# A nanobody against a phage gp6-like connector protein

A phenylalanine projected from a helix of the target, the phage gp6-like head-tail connector protein from Bacillaceae, into the CDR3 loop of a nanobody. All structures and outcomes described here were computed, and none was measured in an assay.

Target sequence: MDVQTIKTMLGITTDRHDAYLKEVIPLFIDFAKDYCNNKFLVNGEEKLPAGVKLFVAKAIEFNMSPSNLSGRSMGDVSYSFETELPETVMRHLKPYRILRVK

Starting nanobody: EVQLLESGGGEVQPGGSLRLSCAASGFTISNNAMSWYRQAPGKQREWVSTILKSGSTYYAESVKGRFTISRDNAKNTLYLQMSSLRAEDTAVYYCAKPDVTYDSGTNIVRHRTYWGQGTLVTVKP

Predicted starting complex, target first:
Amino acid sequence: MDVQTIKTMLGITTDRHDAYLKEVIPLFIDFAKDYCNNKFLVNGEEKLPAGVKLFVAKAIEFNMSPSNLSGRSMGDVSYSFETELPETVMRHLKPYRILRVK
Amino acid sequence: EVQLLESGGGEVQPGGSLRLSCAASGFTISNNAMSWYRQAPGKQREWVSTILKSGSTYYAESVKGRFTISRDNAKNTLYLQMSSLRAEDTAVYYCAKPDVTYDSGTNIVRHRTYWGQGTLVTVKP
Repeated sequence: MDVQTIKTMLGITTDRHDAYLKEVIPLFIDFAKDYCNNKFLVNGEEKLPAGVKLFVAKAIEFNMSPSNLSGRSMGDVSYSFETELPETVMRHLKPYRILRVK
Repeated sequence: EVQLLESGGGEVQPGGSLRLSCAASGFTISNNAMSWYRQAPGKQREWVSTILKSGSTYYAESVKGRFTISRDNAKNTLYLQMSSLRAEDTAVYYCAKPDVTYDSGTNIVRHRTYWGQGTLVTVKP
């Protein structure tokens, strides 16, 4: 999943967010894998389901909302470095959770 | 508690090299994404590089090909090897642990970044 995919999903038309997206896209993907207990591999290649991609996009959208700006700025653009993700974002991952039998 | 301590900054001539270190404690560096940021005088803090838990690396365009992020898991230490340094690389460099955590007791997922105190790199004209 790359920066351009997220930019398309969120309607971002400039490059000014690219540095932020390069940092946080992998961060949210790694979180999604841990949360779902699933590496999302098909034939040894990472293949993220559409719902996982939507989770990443929605988490980033939430962090870029003005009401959630509580962290330090990154360059000329403000982003939150501290947020609590709401259930409306988290629900996109629920279908992909692998149940642990224990 | 998470602690990050940067070192290795100093003065260097243009074209020179430095290696920055970030000693981490309170967590295992190889289980986390780790980043370098920098802040030049009078400017906002900017992203430089990230190494993921997987070992995959990413760089800001302005440093690509000149800087290399790495880690030593046995020493629990993050590195930034800087080469071909330029005057515009003069900044305070910060080690950062961007993190997303889930607390099953509260069902809160929190995005938070932990910062070191920084180490100054000066590239003299």

Numbering runs sequentially along each chain and follows no antibody scheme. The phenylalanine was target F31, initially touched by binder V100, Y102 and V109. Further along CDR3, the binder's backbone paired with a target strand at T83 and L85, while binder L52 in CDR2 rested on target P26. Each mutant was made from, and compared with, the best design so far, called the template.

## CDR3 around target F31

Carrying V100L, the binder was predicted to attach to the target more firmly. Valine had lain against target L27, F28 and F31, and leucine kept those partners. Being one carbon longer, it may have filled this hydrophobic patch better, although the whole pose also shifted. Binder P98 moved from target E23 to L27, binder Y102 reached target M90, and binder R110 settled against target E82. Binder S35 lost its hydrogen bond to target E23, and binder W47 left target A19. This mutant became the template.

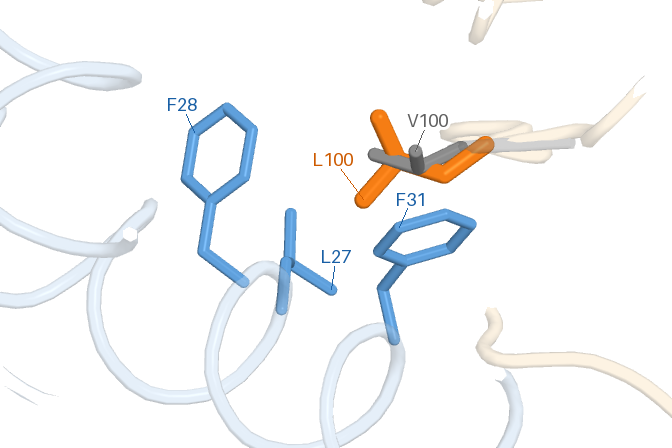
V100L beside target L27, F28 and F31, with the old side chain gray, the new one orange and target residues blue. Each close-up shows one of several predicted models, with close polar atoms joined by dashes; only those that persist from model to model count as bonds in the text.

Judged against the template, the Y102W mutant's modelled hold on the target was looser. Tryptophan touched target F31, Y35 and M90 just as tyrosine had, so the contacts did not explain the loss. The larger ring system may have fitted the same space less comfortably. Tyrosine stayed.

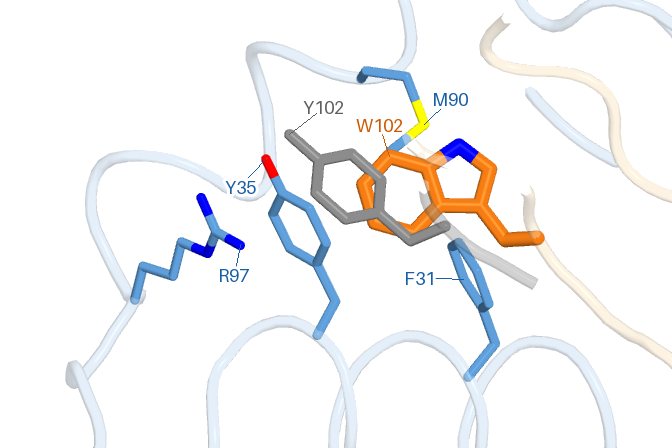
Y102W among target F31, Y35, M90 and R97.

## CDR2 along the target helix

By the model's reckoning, the Y58R mutant was a weaker binder than the template. Tyrosine had rested on target P26, whereas the arginine mutant could not be placed reliably. Aromatic rings often stack well on proline, and a flexible, charged side chain was probably a poor substitute. The swap was dropped.

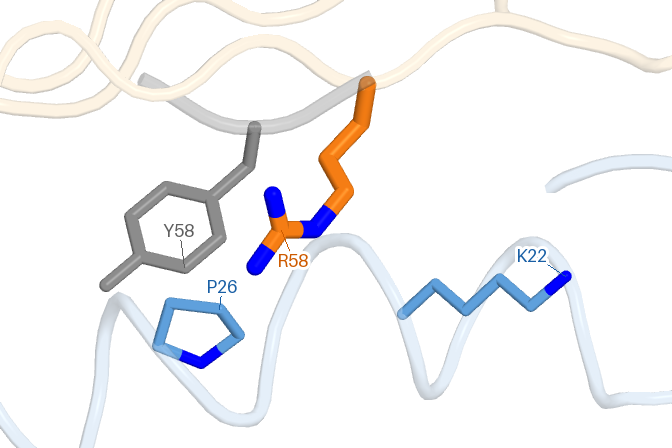
Y58R near target K22 and P26.

The K53L mutant engaged the target far less strongly in the prediction than the template did. Lysine had formed a salt bridge with target D34, which uncharged leucine cannot make. No dependable structure emerged for the mutant, but losing that charge pair was the likely cause, and K53 was retained.

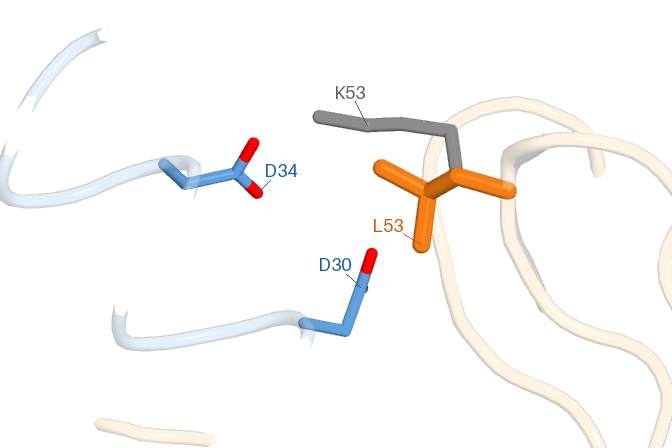
K53L laid onto the template's pose, with target D30 and D34.

## The hydrophobic patch and its borders

L100Q was computed to be a probable impairment, and a large one. Leucine had nestled against target L27, F28 and F31; with glutamine, the binding geometry became uncertain. Glutamine is comparable in size, but its amide would presumably have shed water without finding hydrogen-bond partners among these nonpolar side chains. The template kept leucine.

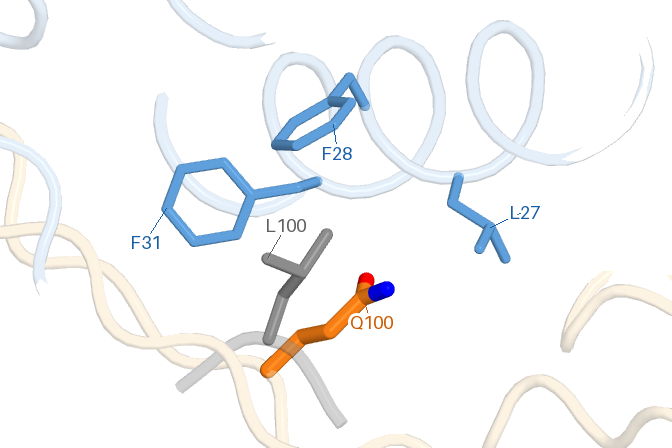
L100Q overlaid on the template's pose beside target L27, F28 and F31.

With A33V, L100K, N107Q and R110G together, the binder was expected to attach far less firmly. In the template, A33 grazed target L27, L100 occupied the hydrophobic patch, N107 brushed target E87, and R110 made a salt bridge with target E82. The mutant's contacts could not be trusted. A charge in the patch and a lost salt bridge were both plausible costs, but no swap could be singled out, and all were discarded.

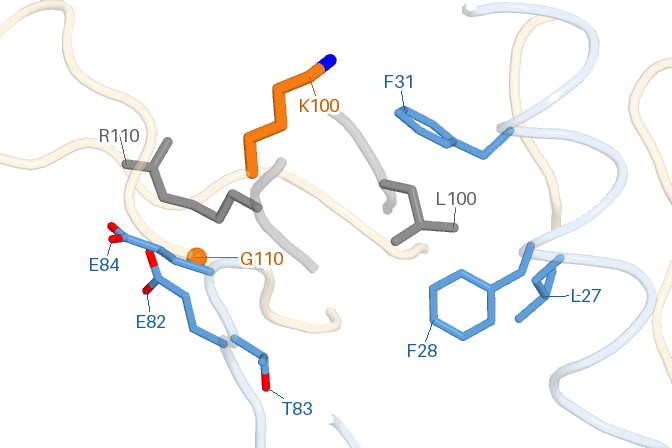
L100K and R110G laid onto the template's pose, with target L27, F28, F31, E82, T83 and E84.

Compared with the template, the A33L mutant had a far looser predicted hold. Alanine had only just reached target L27, which might suggest room for a larger hydrophobic group. Yet the leucine mutant found no convincing placement, so the small side chain may instead have allowed the helix to approach closely. Alanine remained.

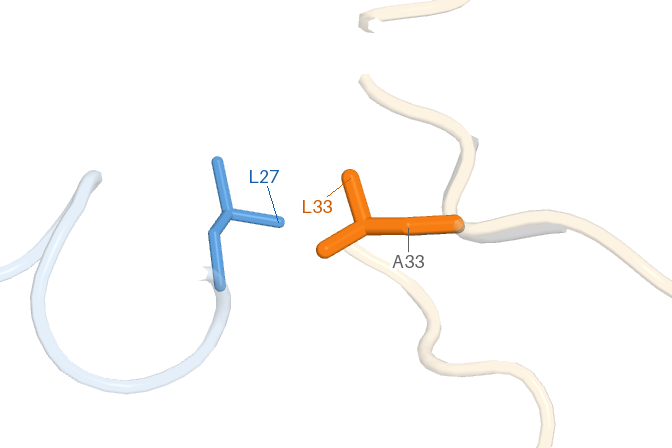
A33L superimposed on the template's pose next to target L27.

The model rated the mutant combining T50V, Y102K, I108L and R112N a far weaker binder than the template. Binder T50 and R112 had only skimmed target L27 and F81, respectively, while Y102 lay against target F31, Y35 and M90, and I108 against target E84. The new arrangement was unresolved. Trading an aromatic ring for lysine may have hurt, though its share could not be separated from the others. None was kept.

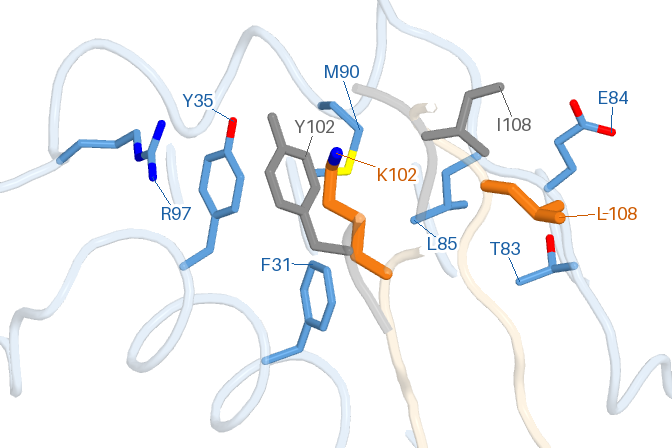
Y102K and I108L with target F31, Y35, E84, L85 and M90.

The L100N mutant was predicted to engage the target far less strongly than the template did. No reliable contacts replaced those of leucine with target L27, F28 and F31, and the swap was set aside. Asparagine branches at the same carbon as leucine but is polar. Together with glutamine, it suggested that a similar shape was insufficient without a nonpolar surface.

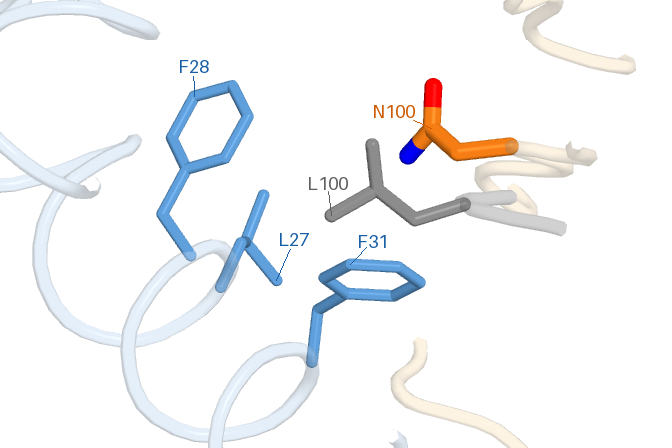
L100N laid onto the template's pose beside target L27, F28 and F31.

For Y102R, the calculation indicated a probable impairment. Tyrosine had covered target F31, Y35 and M90, and where the arginine mutant would sit remained unclear. Arginine has a flat end group, but its charge and flexibility probably suited these aromatic and sulfur-containing neighbors less well. The template was unchanged.

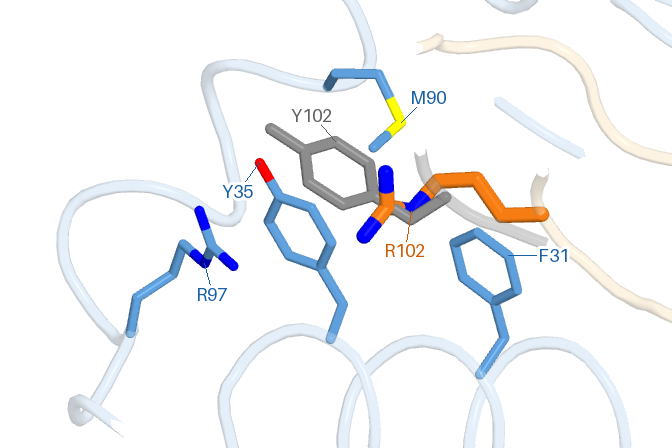
Y102R among target F31, Y35, M90 and R97.

## CDR3 between helix and strand

Carrying L52Y, Y102F, V109I and T113S, the binder was modelled as attaching far less firmly. Beforehand, L52 had touched target P26 and D30, Y102 target F31, Y35 and M90, and V109 target F31 and L85; T113 had no persistent partner. The mutant gave no trustworthy complex, so contacts could not show which of these mostly conservative swaps mattered. The set was dropped.

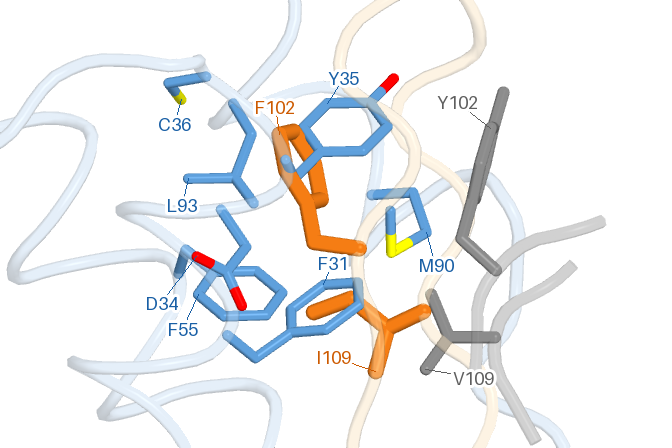
V109I and Y102F overlaid on the template's pose, with target F31, Y35, F55 and M90.

Judged against the template, the V109L mutant's predicted hold was far firmer. Valine had contacted target F31 and L85. Leucine kept both, extended to target F55 and M90, and restored a backbone hydrogen bond with target L85 seen in the starting design. Its longer reach apparently filled a hydrophobic pocket while letting the backbones pair. Nearby, binder N107 settled against target E87, and binder R110 lost its close packing with target E82. This mutant became the template.

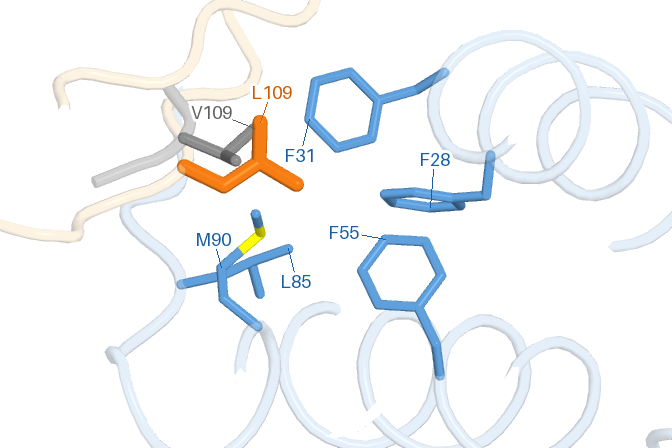
V109L among target F28, F31, F55, L85 and M90.

By the model's reckoning, the mutant with N31T, S104E, N107D and R110Y was a stronger binder than the template. Binder position 31 had no lasting contact before or after. Serine 104 had also lacked a partner, but E104 formed a salt bridge with target R97. D107 preserved asparagine's packing and backbone hydrogen bond with target E87 and added a salt bridge to target K94. Y110 gave up arginine's salt bridge with target E82 and lay against target E84, while binder L52 slipped off target P26. Matching acidic side chains to basic target residues plausibly helped, although no swap was tested alone. All four entered the template.

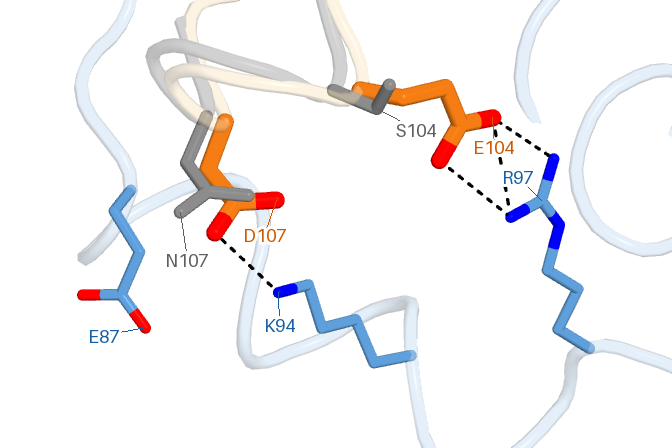
N107D and S104E with target E87, K94 and R97.

The Y102F mutant was computed to engage the target about as strongly as the template did. Phenylalanine kept the contacts with target F31, Y35 and M90, and binder T113 gained a hydrogen bond to the backbone of target F81. The ring therefore seemed to matter more than the hydroxyl. With no clear advantage to the swap, tyrosine stayed.

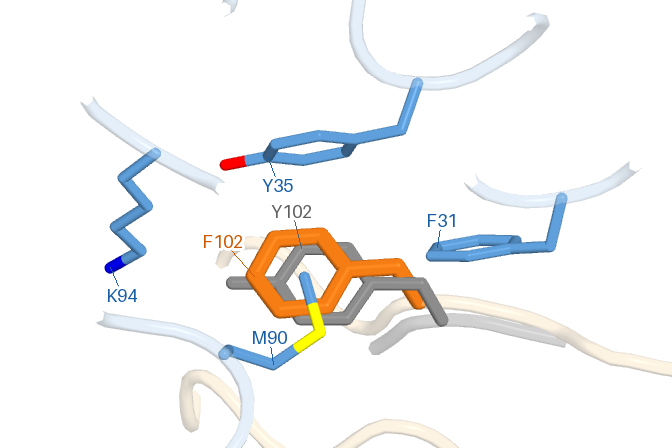
Y102F beside target F31, Y35, M90 and K94.

Together, I29V, L100I, I108T and H111P amounted to a probable large impairment in the model. Binder I29 had no stable target contact, L100 lay on target L27, F28 and F31, and I108 on target E84. H111 had hydrogen-bonded to target N63 and, backbone to backbone, to target T83. Proline lacks both the imidazole and the backbone NH, so it may have disrupted those bonds. With the mutant's placement uncertain and the other swaps present, this remained an inference. None was carried forward.

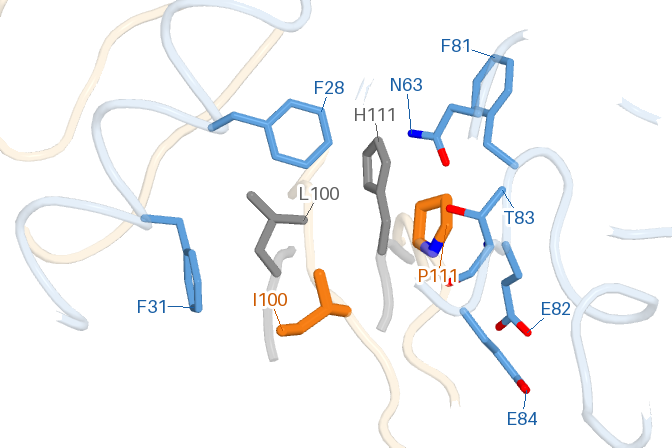
L100I and H111P laid onto the template's pose, with target F28, F31, N63 and T83.

## Side chains facing target L27 and F28

Bearing A33R, the binder was predicted to attach far less firmly. Where alanine had grazed target L27, arginine pressed against both P26 and L27, and binder W47 reached target A19. However, binder L52 lost target D30, binder Y58 lost target P26, and the salt bridge from binder E61 to target K22 broke. As with leucine at this position, added bulk probably disturbed the fit against the helix. Alanine was kept.

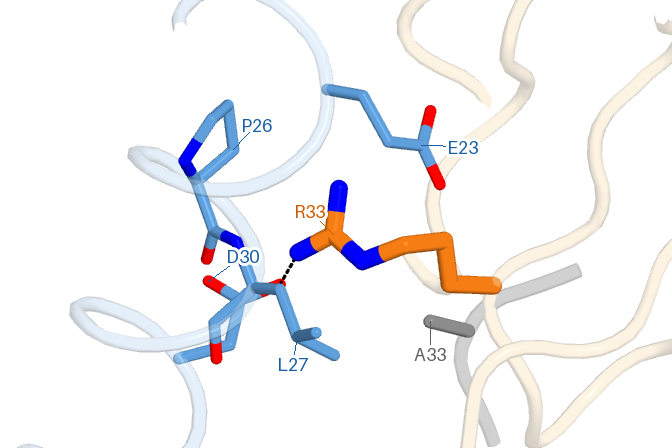
A33R near target E23, P26, L27 and D30.

Relative to the template, the L52F mutant's computed hold was far looser. Leucine had rested against target D30; phenylalanine touched target P26 and L27 instead, and binder H111 also met L27. These new hydrophobic contacts did not account for so large a loss, though the rigid ring may have sat awkwardly along the helix. Leucine remained.

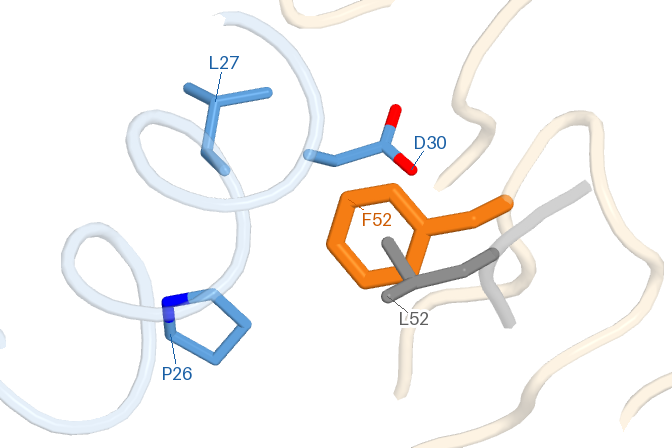
L52F beside target P26, L27 and D30.

The model ranked the L109F mutant a far weaker binder than the template. Phenylalanine retained target F31, L85 and M90 and the backbone hydrogen bond to L85, but touched target F28 in place of F55. Binder D107 also stopped packing against target E87. The pocket seemed to have a preferred size and shape, with valine too short and phenylalanine too broad. The swap was not adopted.

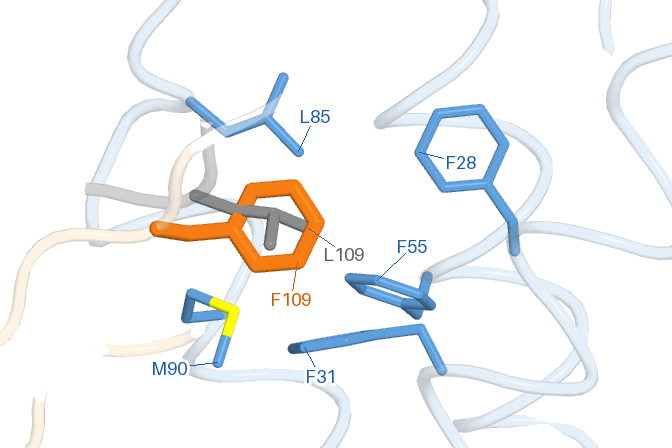
L109F among target F28, F31, F55, L85 and M90.

## The whole interface

The best design overall carried N31T, V100L, S104E, N107D, V109L and R110Y. It was predicted to bind far better than the starting nanobody, and its interface was modelled with confidence.

Final sequence: EVQLLESGGGEVQPGGSLRLSCAASGFTISTNAMSWYRQAPGKQREWVSTILKSGSTYYAESVKGRFTISRDNAKNTLYLQMSSLRAEDTAVYYCAKPDLTYDEGTDILYHRTYWGQGTLVTVKP

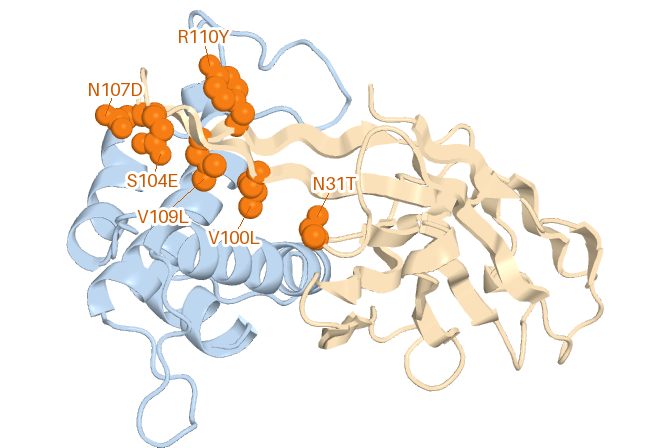
The final complex, with the target pale blue, the binder pale orange and side chains that differ from the start as orange spheres.

The predictions favored a closely fitted hydrophobic center around target F31. That meant leucine at binder position 100 for target L27 and F28, leucine at 109 for target F55, L85 and M90, and tyrosine or phenylalanine at 102 for target Y35 and M90. Backbone hydrogen bonds from binder D107, L109 and H111 to target E87, L85 and T83 aligned the loop beside this center.

Around it, the favored side chains complemented their neighbors. Binder K53 paired with target D34, and binder Y58 covered target P26. Acidic residues at binder 104 and 107 faced target R97 and K94, although their support came only from a combined mutant. The framework added contacts that no swap tested, including Y37 with target E23, E61 with target K22, and W115 with target Y79, S80 and F81.

The predictions disfavored polar side chains at binder position 100, tryptophan or arginine at 102, bulky replacements for A33, phenylalanine at 52 or 109, and giving up the charge at 53 or the ring at 58. In the model, this target rewarded the modest step from valine to leucine at 100 and 109, while bulkier side chains could gain contacts and still fit worse.